# Editing a nanobody against a Prevotella HIT domain-containing protein

The target was a HIT domain-containing protein from Prevotella.

Target sequence: MKSDPKDCLYCQNNETLHSLMLEVTELSVSRVFIFKEQTYKGRCLVAYKDHVDDLNLLSDDNRNAFMDDVARVTRAMQKLFHPDKINYGAYSDTLEHLHFHLVPKYTGGPDFGGVFRMNPQNIYLTDGEYAQMAEALRKELE

Starting nanobody, numbered sequentially along the chain: QVQLVESGGGLVQVGGSLRLSCVVSGSISFDGIVGWYRQAPGKRREMVADILSIGIKFYAGSVKGRFTISRDNAKKTSYLQMNNVKPEDTGVYYCRLSYKGLYWGQGTQVTVSS

Predicted starting complex, target first:
């Protein structure tokens, strides 16, 4: 069963989306975002370009291209932030549009060795700092 | 081997200022996240500030607006400018580098007196 794009923050590009994340760029089949809550320094999201509710609903080619896009963002994050690990999370119980959280983890940092918190609501940057991070990521993804 | 050496600690009056320095030496890249952490007696070590290699700065809420972290990549050095200090800023301040693992300095004591 396909969820309704009219209820999807990615499809509507609505104020809820803008309150949660900043769009960085588009890749082959994805939109790339910085998550505004930065407890995990450098946390990004990669959302599939079209309204699709699950990874298994993509063709093989589009699924491979989507995972290639995820890997590209991972490499950019590794170069810019040097995390010890990236945690990947795809949780679509309520926001069904296919997206992955890419969560950098650092030894001795928040929740290393455990499950990342979805919405810590703790650390936020200035608008200038978000723009700086977005530009750095955009340049690495060119 | 990798060594982080803090300096600049000492006694400072409430409302005063102090500047901490951390020099990183050894065969390690200075491309990671550099930070300052502190530990008061009987408390856990807590983050004070981190600075990314691209210059974005993160601060604990208790120090935001009063402390400034910076880095000089050519000197492999990090600085913490502590302004308008308060008694709760008292503790041992540790330099930290996160780059393919985690490295700590030995710490420098900061004591805020009235």
């Amino acid at each position: 069963m396909k969820s309704d794009p009219k209820d999807c923050l990615y499809c509507q590009n609505n104020e809820t989306l803008h309150s949660l994340m900043l769009e960085v760029t588009e890749l082959s089949v994805s939109r790339v975002f910085i998550f505004k809550e930065q407890t995990y320094k450098g946390r990004c999201l990669v959302a599939y370009k079209d309204h699709v509710d699950d990874l298994n609903l993509l063709s093989d080619d589009n699924r491979n291209a989507f995972m290639d896009d995820v890997a590209r963002v991972t490499r950019a994050m590794q170069k810019l932030f040097h995390p010890d690990k990236i945690n990947y999370g795809a949780y679509s119980d309520t926001l069904e549009h296919l997206h992955f959280h890419l969560v950098p983890k650092y030894t001795g940092g928040p929740d290393f060795g455990g499950v990342f918190r979805m919405n810590p609501q703790n650390i936020y940057l200035t608008d200038g700092e978000y723009a700086q991070m977005a530009e750095a990521l955009r340049k690495e993804l060119e | 081997q990798v060594q982080l050496v803090e300096s600049g600690g000492g006694l400072v009056q409430v409302g005063g200022s102090l500047r901490l320095s951390c020099v990183v030496s050894g065969s390690i890249s200075f491309d990671g996240i550099v930070g300052w952490y502190r530990q008061a007696p009987g408390k856990r070590r807590e983050m004070v500030a981190d600075i990314l290699s691209i210059g974005i700065k993160f601060y604990a809420g208790s120090v935001k607006g009063r402390f400034t972290i910076s880095r000089d990549n050519a000197k492999k050095t990090s600085y913490l400018q502590m302004n308008n200090v308060k008694p709760e800023d008292t503790g041992v301040y540790y330099c930290r580098l996160s780059y393919k693992g985690l490295y700590w300095g030995q710490g420098t004591q900061v004591t805020v007196s009235s």

All structures and binding outcomes described here were predicted by computer rather than measured.

## Variant 1: I33V+F58W+G101R

I33V+F58W+G101R ranked far worse than the starting design. In the binder's CDR1, Ile33 had rested against target Tyr106, which the shorter valine only grazed. In CDR3, Gly101 had made a backbone hydrogen bond to target Asp84, whereas arginine found no lasting partner.

In CDR2, Phe58 had lain against target Lys41, Ile123 and Leu125. Tryptophan traded Ile123 for Met133 and hydrogen-bonded to the target's Gln38 backbone, but any benefit was apparently outweighed.

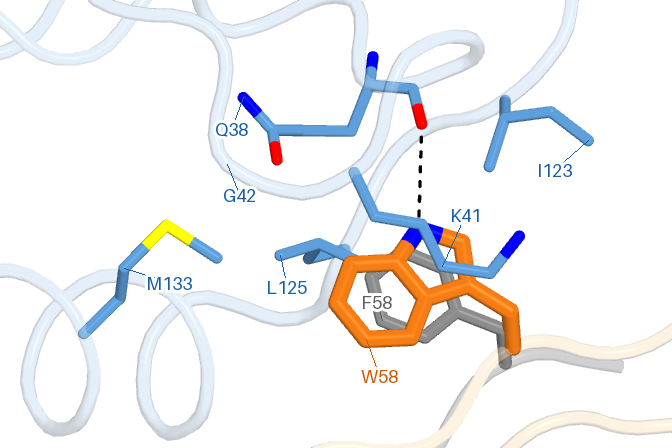
F58W is shown with the old side chain in gray, the new one in orange and target residues, including Gln38, Lys41 and Leu125, in blue. In every panel, a dashed line is a polar contact in that particular model; the description keeps to bonds found in a majority of the models.

## Variant 2: D31H+R96H

Predicted binding was weaker with D31H+R96H than for the starting design. Histidine at CDR1 position 31 leaned on target His82, as aspartate had. In CDR3, His96 lost the arginine's faint contact with target Thr107 and Gly108, perhaps for lack of reach. Binder Ile56 also parted from target Glu129.

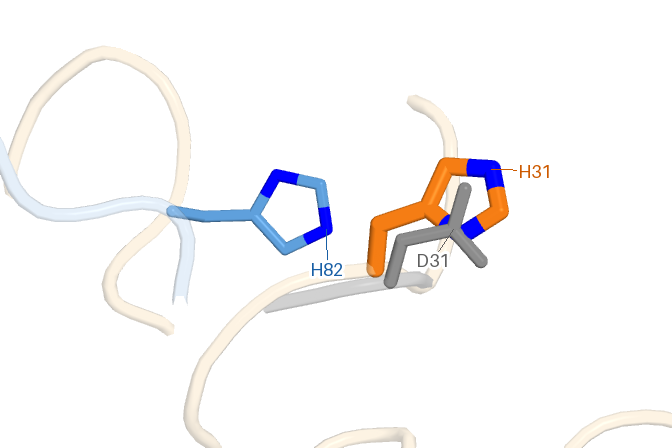
D31H is shown beside target His82.

## Variant 3: F58L+G101Q+L102R

F58L+G101Q+L102R was expected to be a much weaker binder than the starting design. It could not be placed reliably on the target, so its contacts were unknown. The edits removed the binder's aromatic ring beside target Lys41, the flexible glycine bonded to target Asp84 and the leucine against target Thr107. Any of these losses could have mattered.

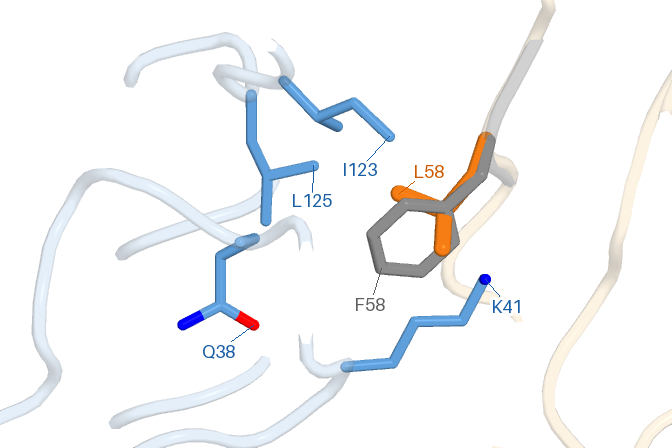
F58L is overlaid on the earlier design's pose, near target Gln38, Lys41, Ile123 and Leu125.

## Variant 4: S53Y+I54K

The predicted effect of S53Y+I54K on the starting design was strongly negative, and no dependable binding arrangement emerged. In CDR2, Ser53 had brushed target Leu80, while the Ile54 backbone had hydrogen-bonded to target Gln132. Lysine could in principle keep a backbone bond, so the trouble may have been its charge or the tyrosine's bulk beside the target's helices.

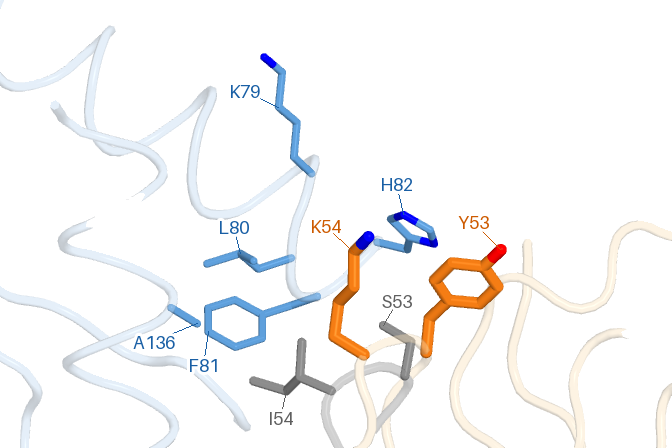
S53Y+I54K is shown with target Lys79, Leu80, Phe81, His82 and Ala136.

## Variant 5: D31L+I33L+L52F

D31L+I33L+L52F ranked better than the starting design and became the best design so far. In CDR2, Leu52 had contacted target Phe81, and phenylalanine reached Lys41 and Tyr106 on the target as well. Binder Leu33 kept target Tyr106 and added Lys41, while binder Leu31 stayed against target His82.

A phenyl ring can pack against both aromatic neighbors and the hydrocarbon stem of a lysine, so fuller packing was a plausible explanation, although no edit was tested alone. Elsewhere, framework Lys64 gained a hydrogen bond to the target's Tyr124 backbone, and binder Ile54 and Phe58 met target Leu80 and Gln38, respectively. Binder Ile56 lost target Glu129.

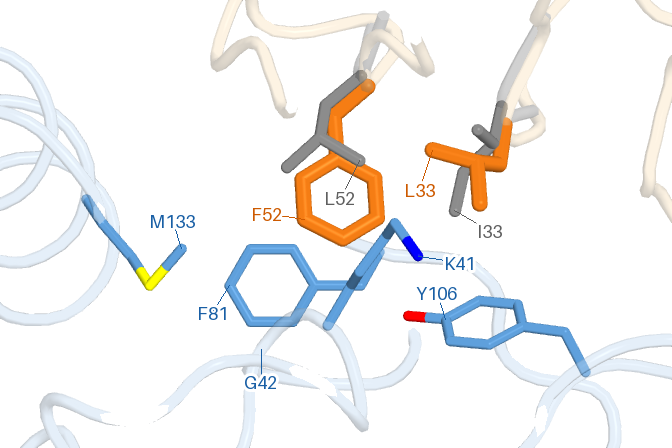
I33L+L52F is shown among target residues including Lys41, Phe81 and Tyr106.

## Variant 6: L31D+F58H+L102S

Added to variant 5, L31D+F58H+L102S was predicted to be very harmful. Binder Phe58 had spanned target Gln38, Lys41 and Leu125, but the smaller, more polar histidine held only Lys41. The recently gained contacts of binder Leu33, Ile54 and Lys64 also disappeared.

Binder Asp31 and Ser102 stayed against target His82 and Thr107, and added hydrogen bonds to His82 and Asp84, respectively. These apparently did not repay the lost packing, perhaps because polar groups must give up bonds to water to bond with a partner.

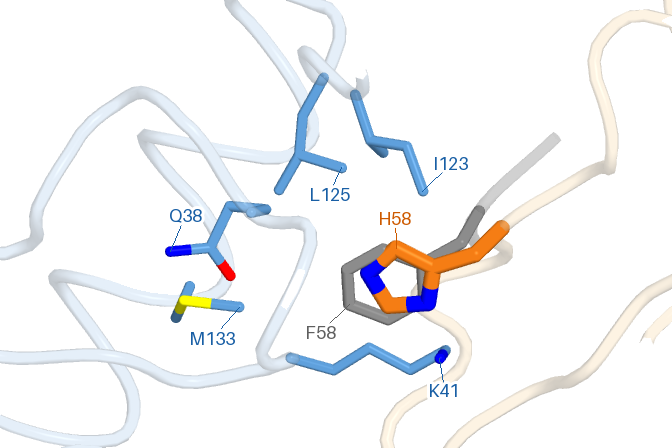
F58H is shown near target Gln38, Lys41 and Leu125.

## Variant 7: S29P+F58Y+L102Q

Predicted binding was stronger with S29P+F58Y+L102Q than for variant 5, and all three edits were carried forward. Binder Tyr58 preserved the ring's packing against target Gln38, Lys41 and Leu125 and added a hydrogen bond to Gln38. Tyrosine's hydroxyl allows such a bond without sacrificing aromatic surface, which may explain the gain.

The other edits could also have contributed. Binder Gln102 lay against target Thr107 as leucine had, and position 29 stayed off the target, though proline might have stiffened CDR1. Binder Arg96 switched its hydrogen bond from the backbone of target Gly108 to that of Thr107, and binder Ile54 left target Leu80.

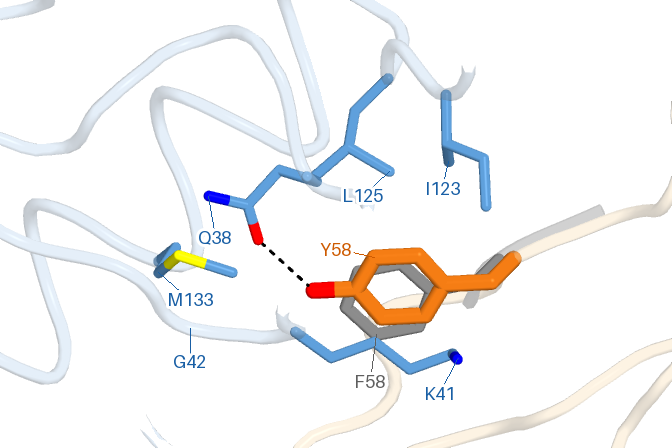
F58Y is shown with target Gln38, Lys41, Gly42 and Leu125.

## Variant 8: L31D+F52P+Y58F

L31D+F52P+Y58F ranked far worse than variant 7, now the best design so far. Binder Asp31 lost target His82, binder Pro52 kept only target Phe81 of the ring's former partners, and binder Phe58 no longer engaged target Gln38.

The nanobody also shifted. Its Arg96 gained a salt bridge to target Asp84, but its Tyr99 and Gly101 lost their holds on target His82 and Asp84. The edits thus seemed to unsettle even the unedited CDR3.

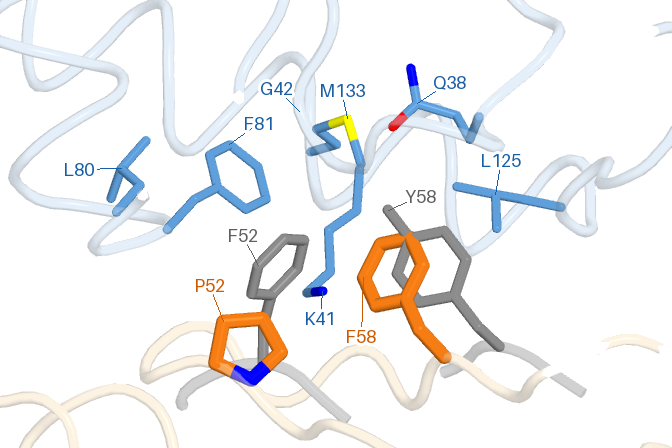
F52P+Y58F is shown near target Gln38, Lys41, Phe81 and Leu125.

## Variant 9: D50K+I54V+Y58L

D50K+I54V+Y58L was expected to be a far weaker binder than variant 7, and its position on the target was uncertain. In CDR2, Asp50 had formed a salt bridge with target Lys41, so a lysine there would probably have replaced attraction with repulsion. Binder Leu58 also lacked the tyrosine's ring and hydroxyl, while I54V shortened the residue whose backbone had bonded to target Gln132.

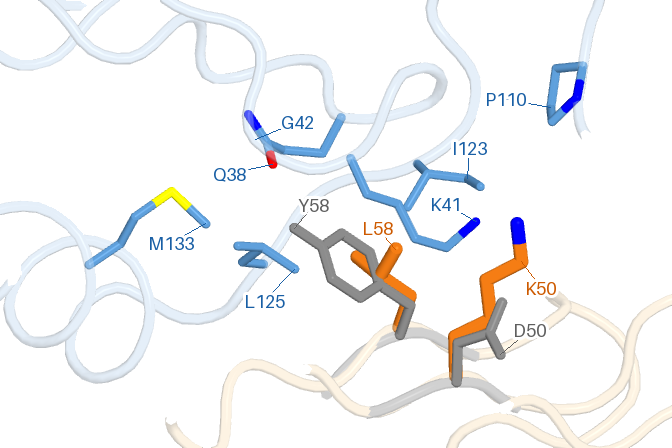
D50K+Y58L is overlaid on the earlier design's pose, near target Gln38, Lys41 and Leu125.

## Variant 10: L31R+D50S+S53E

Relative to variant 7, L31R+D50S+S53E had a large negative predicted effect. None of the new side chains held on to the target. Binder position 31 lost target His82, position 53 lost its light touch on target Leu80, and neutral Ser50 gave up the salt bridge to target Lys41.

The nanobody moved, separating its Tyr58 from target Gln38 while forming other contacts, including a salt bridge from its Arg96 to target Asp84. This suggested, without proving, that binder Asp50 had helped set the orientation.

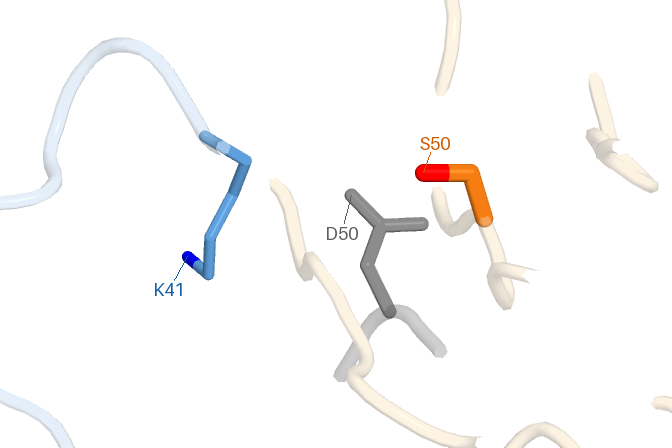
D50S is shown beside target Lys41.

## Variant 11: L31V+F52V

With L31V+F52V, predicted binding was much weaker than for variant 7. Binder Val52 still met target Phe81 but fell short of target Lys41 and Tyr106. Binder Val31 exchanged packing against target His82 for a backbone hydrogen bond to it. Both positions stayed hydrophobic, so size and shape seemed to matter too.

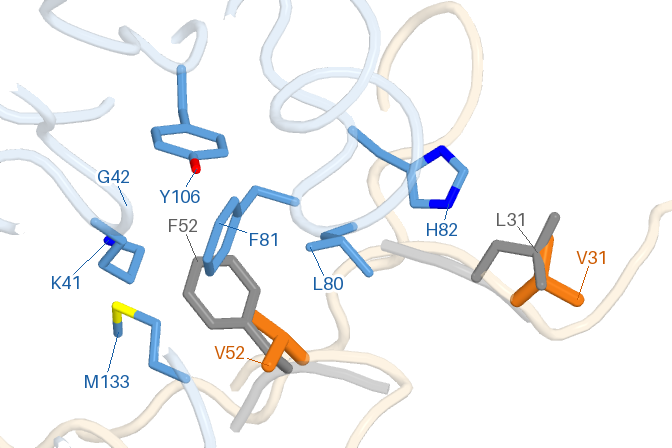
L31V+F52V is shown with target Lys41, Phe81, His82 and Tyr106.

## Variant 12: Y58E+G101Y

Y58E+G101Y was predicted to be very harmful to variant 7 and gave no trustworthy model of the complex. Glutamate put a charge where the binder's ring had covered target Gln38, Lys41 and Leu125, and the nearby lysine may not have compensated. Tyrosine could also have crowded the spot where binder Gly101 had bonded to target Asp84.

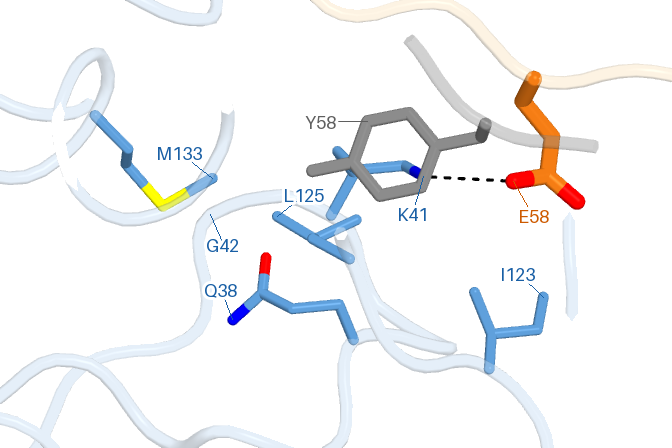
Y58E is shown near target Gln38, Lys41 and Leu125.

## Variant 13: L31R+Y58L

L31R+Y58L ranked far worse than variant 7, with a placement too uncertain for contacts to be read. Arginine replaced the binder's compact hydrophobic partner for target His82, and leucine could not reproduce the flat ring of binder Tyr58 or its hydrogen bond to target Gln38. Each edit had appeared in other poorly ranked variants, but never alone, so their effects could not be separated.

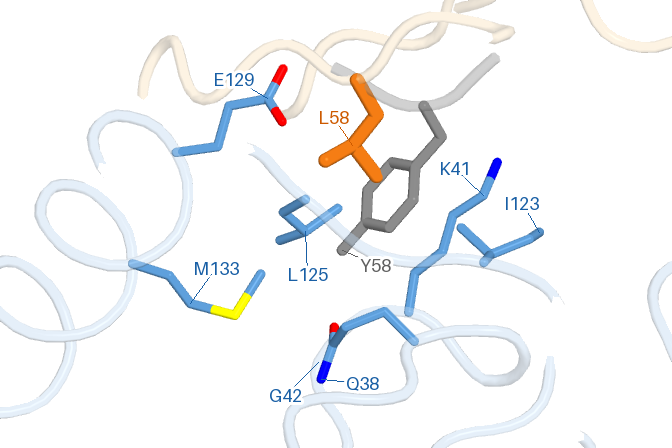
Y58L is shown among target Gln38, Lys41, Leu125 and Met133.

## Variant 14: F52W+I56K+Q102T

F52W+I56K+Q102T was expected to be a much weaker binder than variant 7, and no convincing bound structure was found. Tryptophan may have been too large for the space that binder Phe52 filled among target Lys41, Phe81 and Tyr106. Lysine brought a charge to where CDR2 Ile56 had nestled against target Gln132 and Met133, and threonine shortened the binder's side chain beside target Thr107.

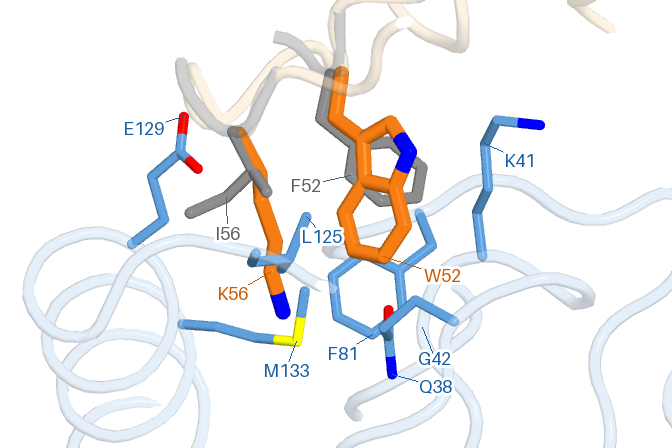
F52W+I56K is overlaid on the earlier design's pose, near target Lys41, Phe81, Glu129 and Met133.

## Variant 15: S53D+K57P

The predicted effect of S53D+K57P on variant 7 was positive, and both CDR2 edits were kept. Binder Lys57 had only skimmed target Leu125 and Glu129, whereas proline settled against Glu129 and may also have steadied the backbone. Binder Asp53 remained peripheral, brushing target Leu80 as serine had, and now His82 too. Proline made the clearer change in contacts, but either edit could have been responsible.

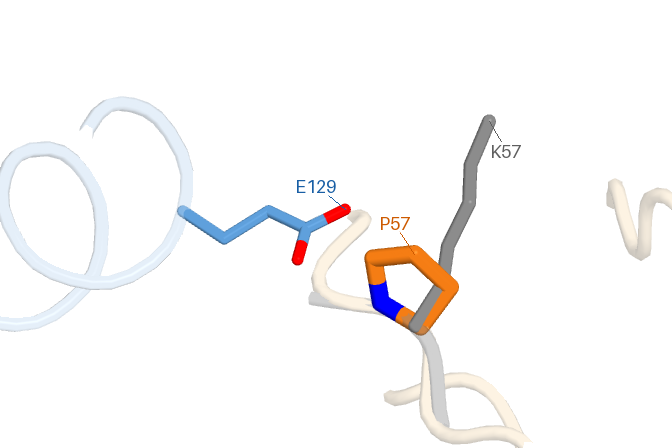
K57P is shown beside target Glu129.

## The resulting design

Variant 15 was the best overall and ranked far better than the starting design. It carried S29P+D31L+I33L+L52F+S53D+K57P+F58Y+L102Q.

Final sequence: QVQLVESGGGLVQVGGSLRLSCVVSGSIPFLGLVGWYRQAPGKRREMVADIFDIGIPYYAGSVKGRFTISRDNAKKTSYLQMNNVKPEDTGVYYCRLSYKGQYWGQGTQVTVSS

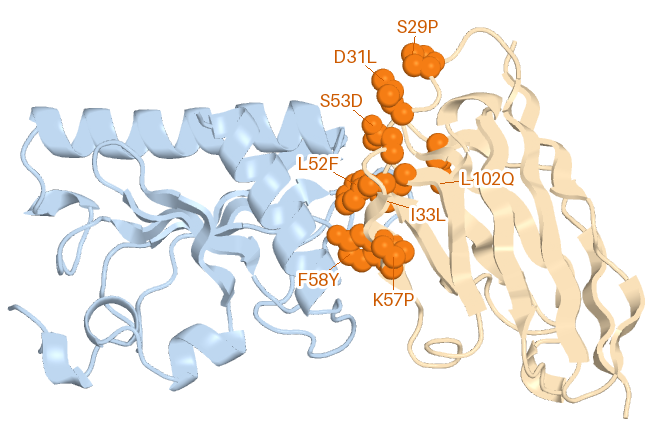
The whole final complex is shown with the target in pale blue, the binder in pale orange and the side chains that differ from the start as orange spheres.

## What this target wanted from a binder

The predictions favored a binder that surrounded target Lys41, with Asp50 pairing with its charge and Leu33, Phe52 and Tyr58 packing against it. Six-membered aromatic rings appeared to suit this region: binder Phe52 also reached target Phe81 and Tyr106, while binder Tyr58 covered target Leu125 and, in the final design, hydrogen-bonded to target Gln38 and the Gly42 backbone.

Around this center, the favored binder placed Leu31 and Tyr99 against target His82, nonpolar Ile56 and Pro57 against the helical target residues Glu129, Gln132 and Met133, and Gln102 against target Thr107. The backbones of its Ile54 and Gly101 bonded to target Gln132 and Asp84, and its long Lys64 and Arg96 side chains reached the target backbone at Tyr124 and Thr107.

The predictions disfavored variants that removed the binder's acid at 50, shrank or enlarged Phe52, put anything tried other than phenylalanine or tyrosine at 58, replaced Gly101 with a large residue, or introduced positive charge at 31, 54 or 56. Because every variant combined edits, these preferences remained inferences about individual positions.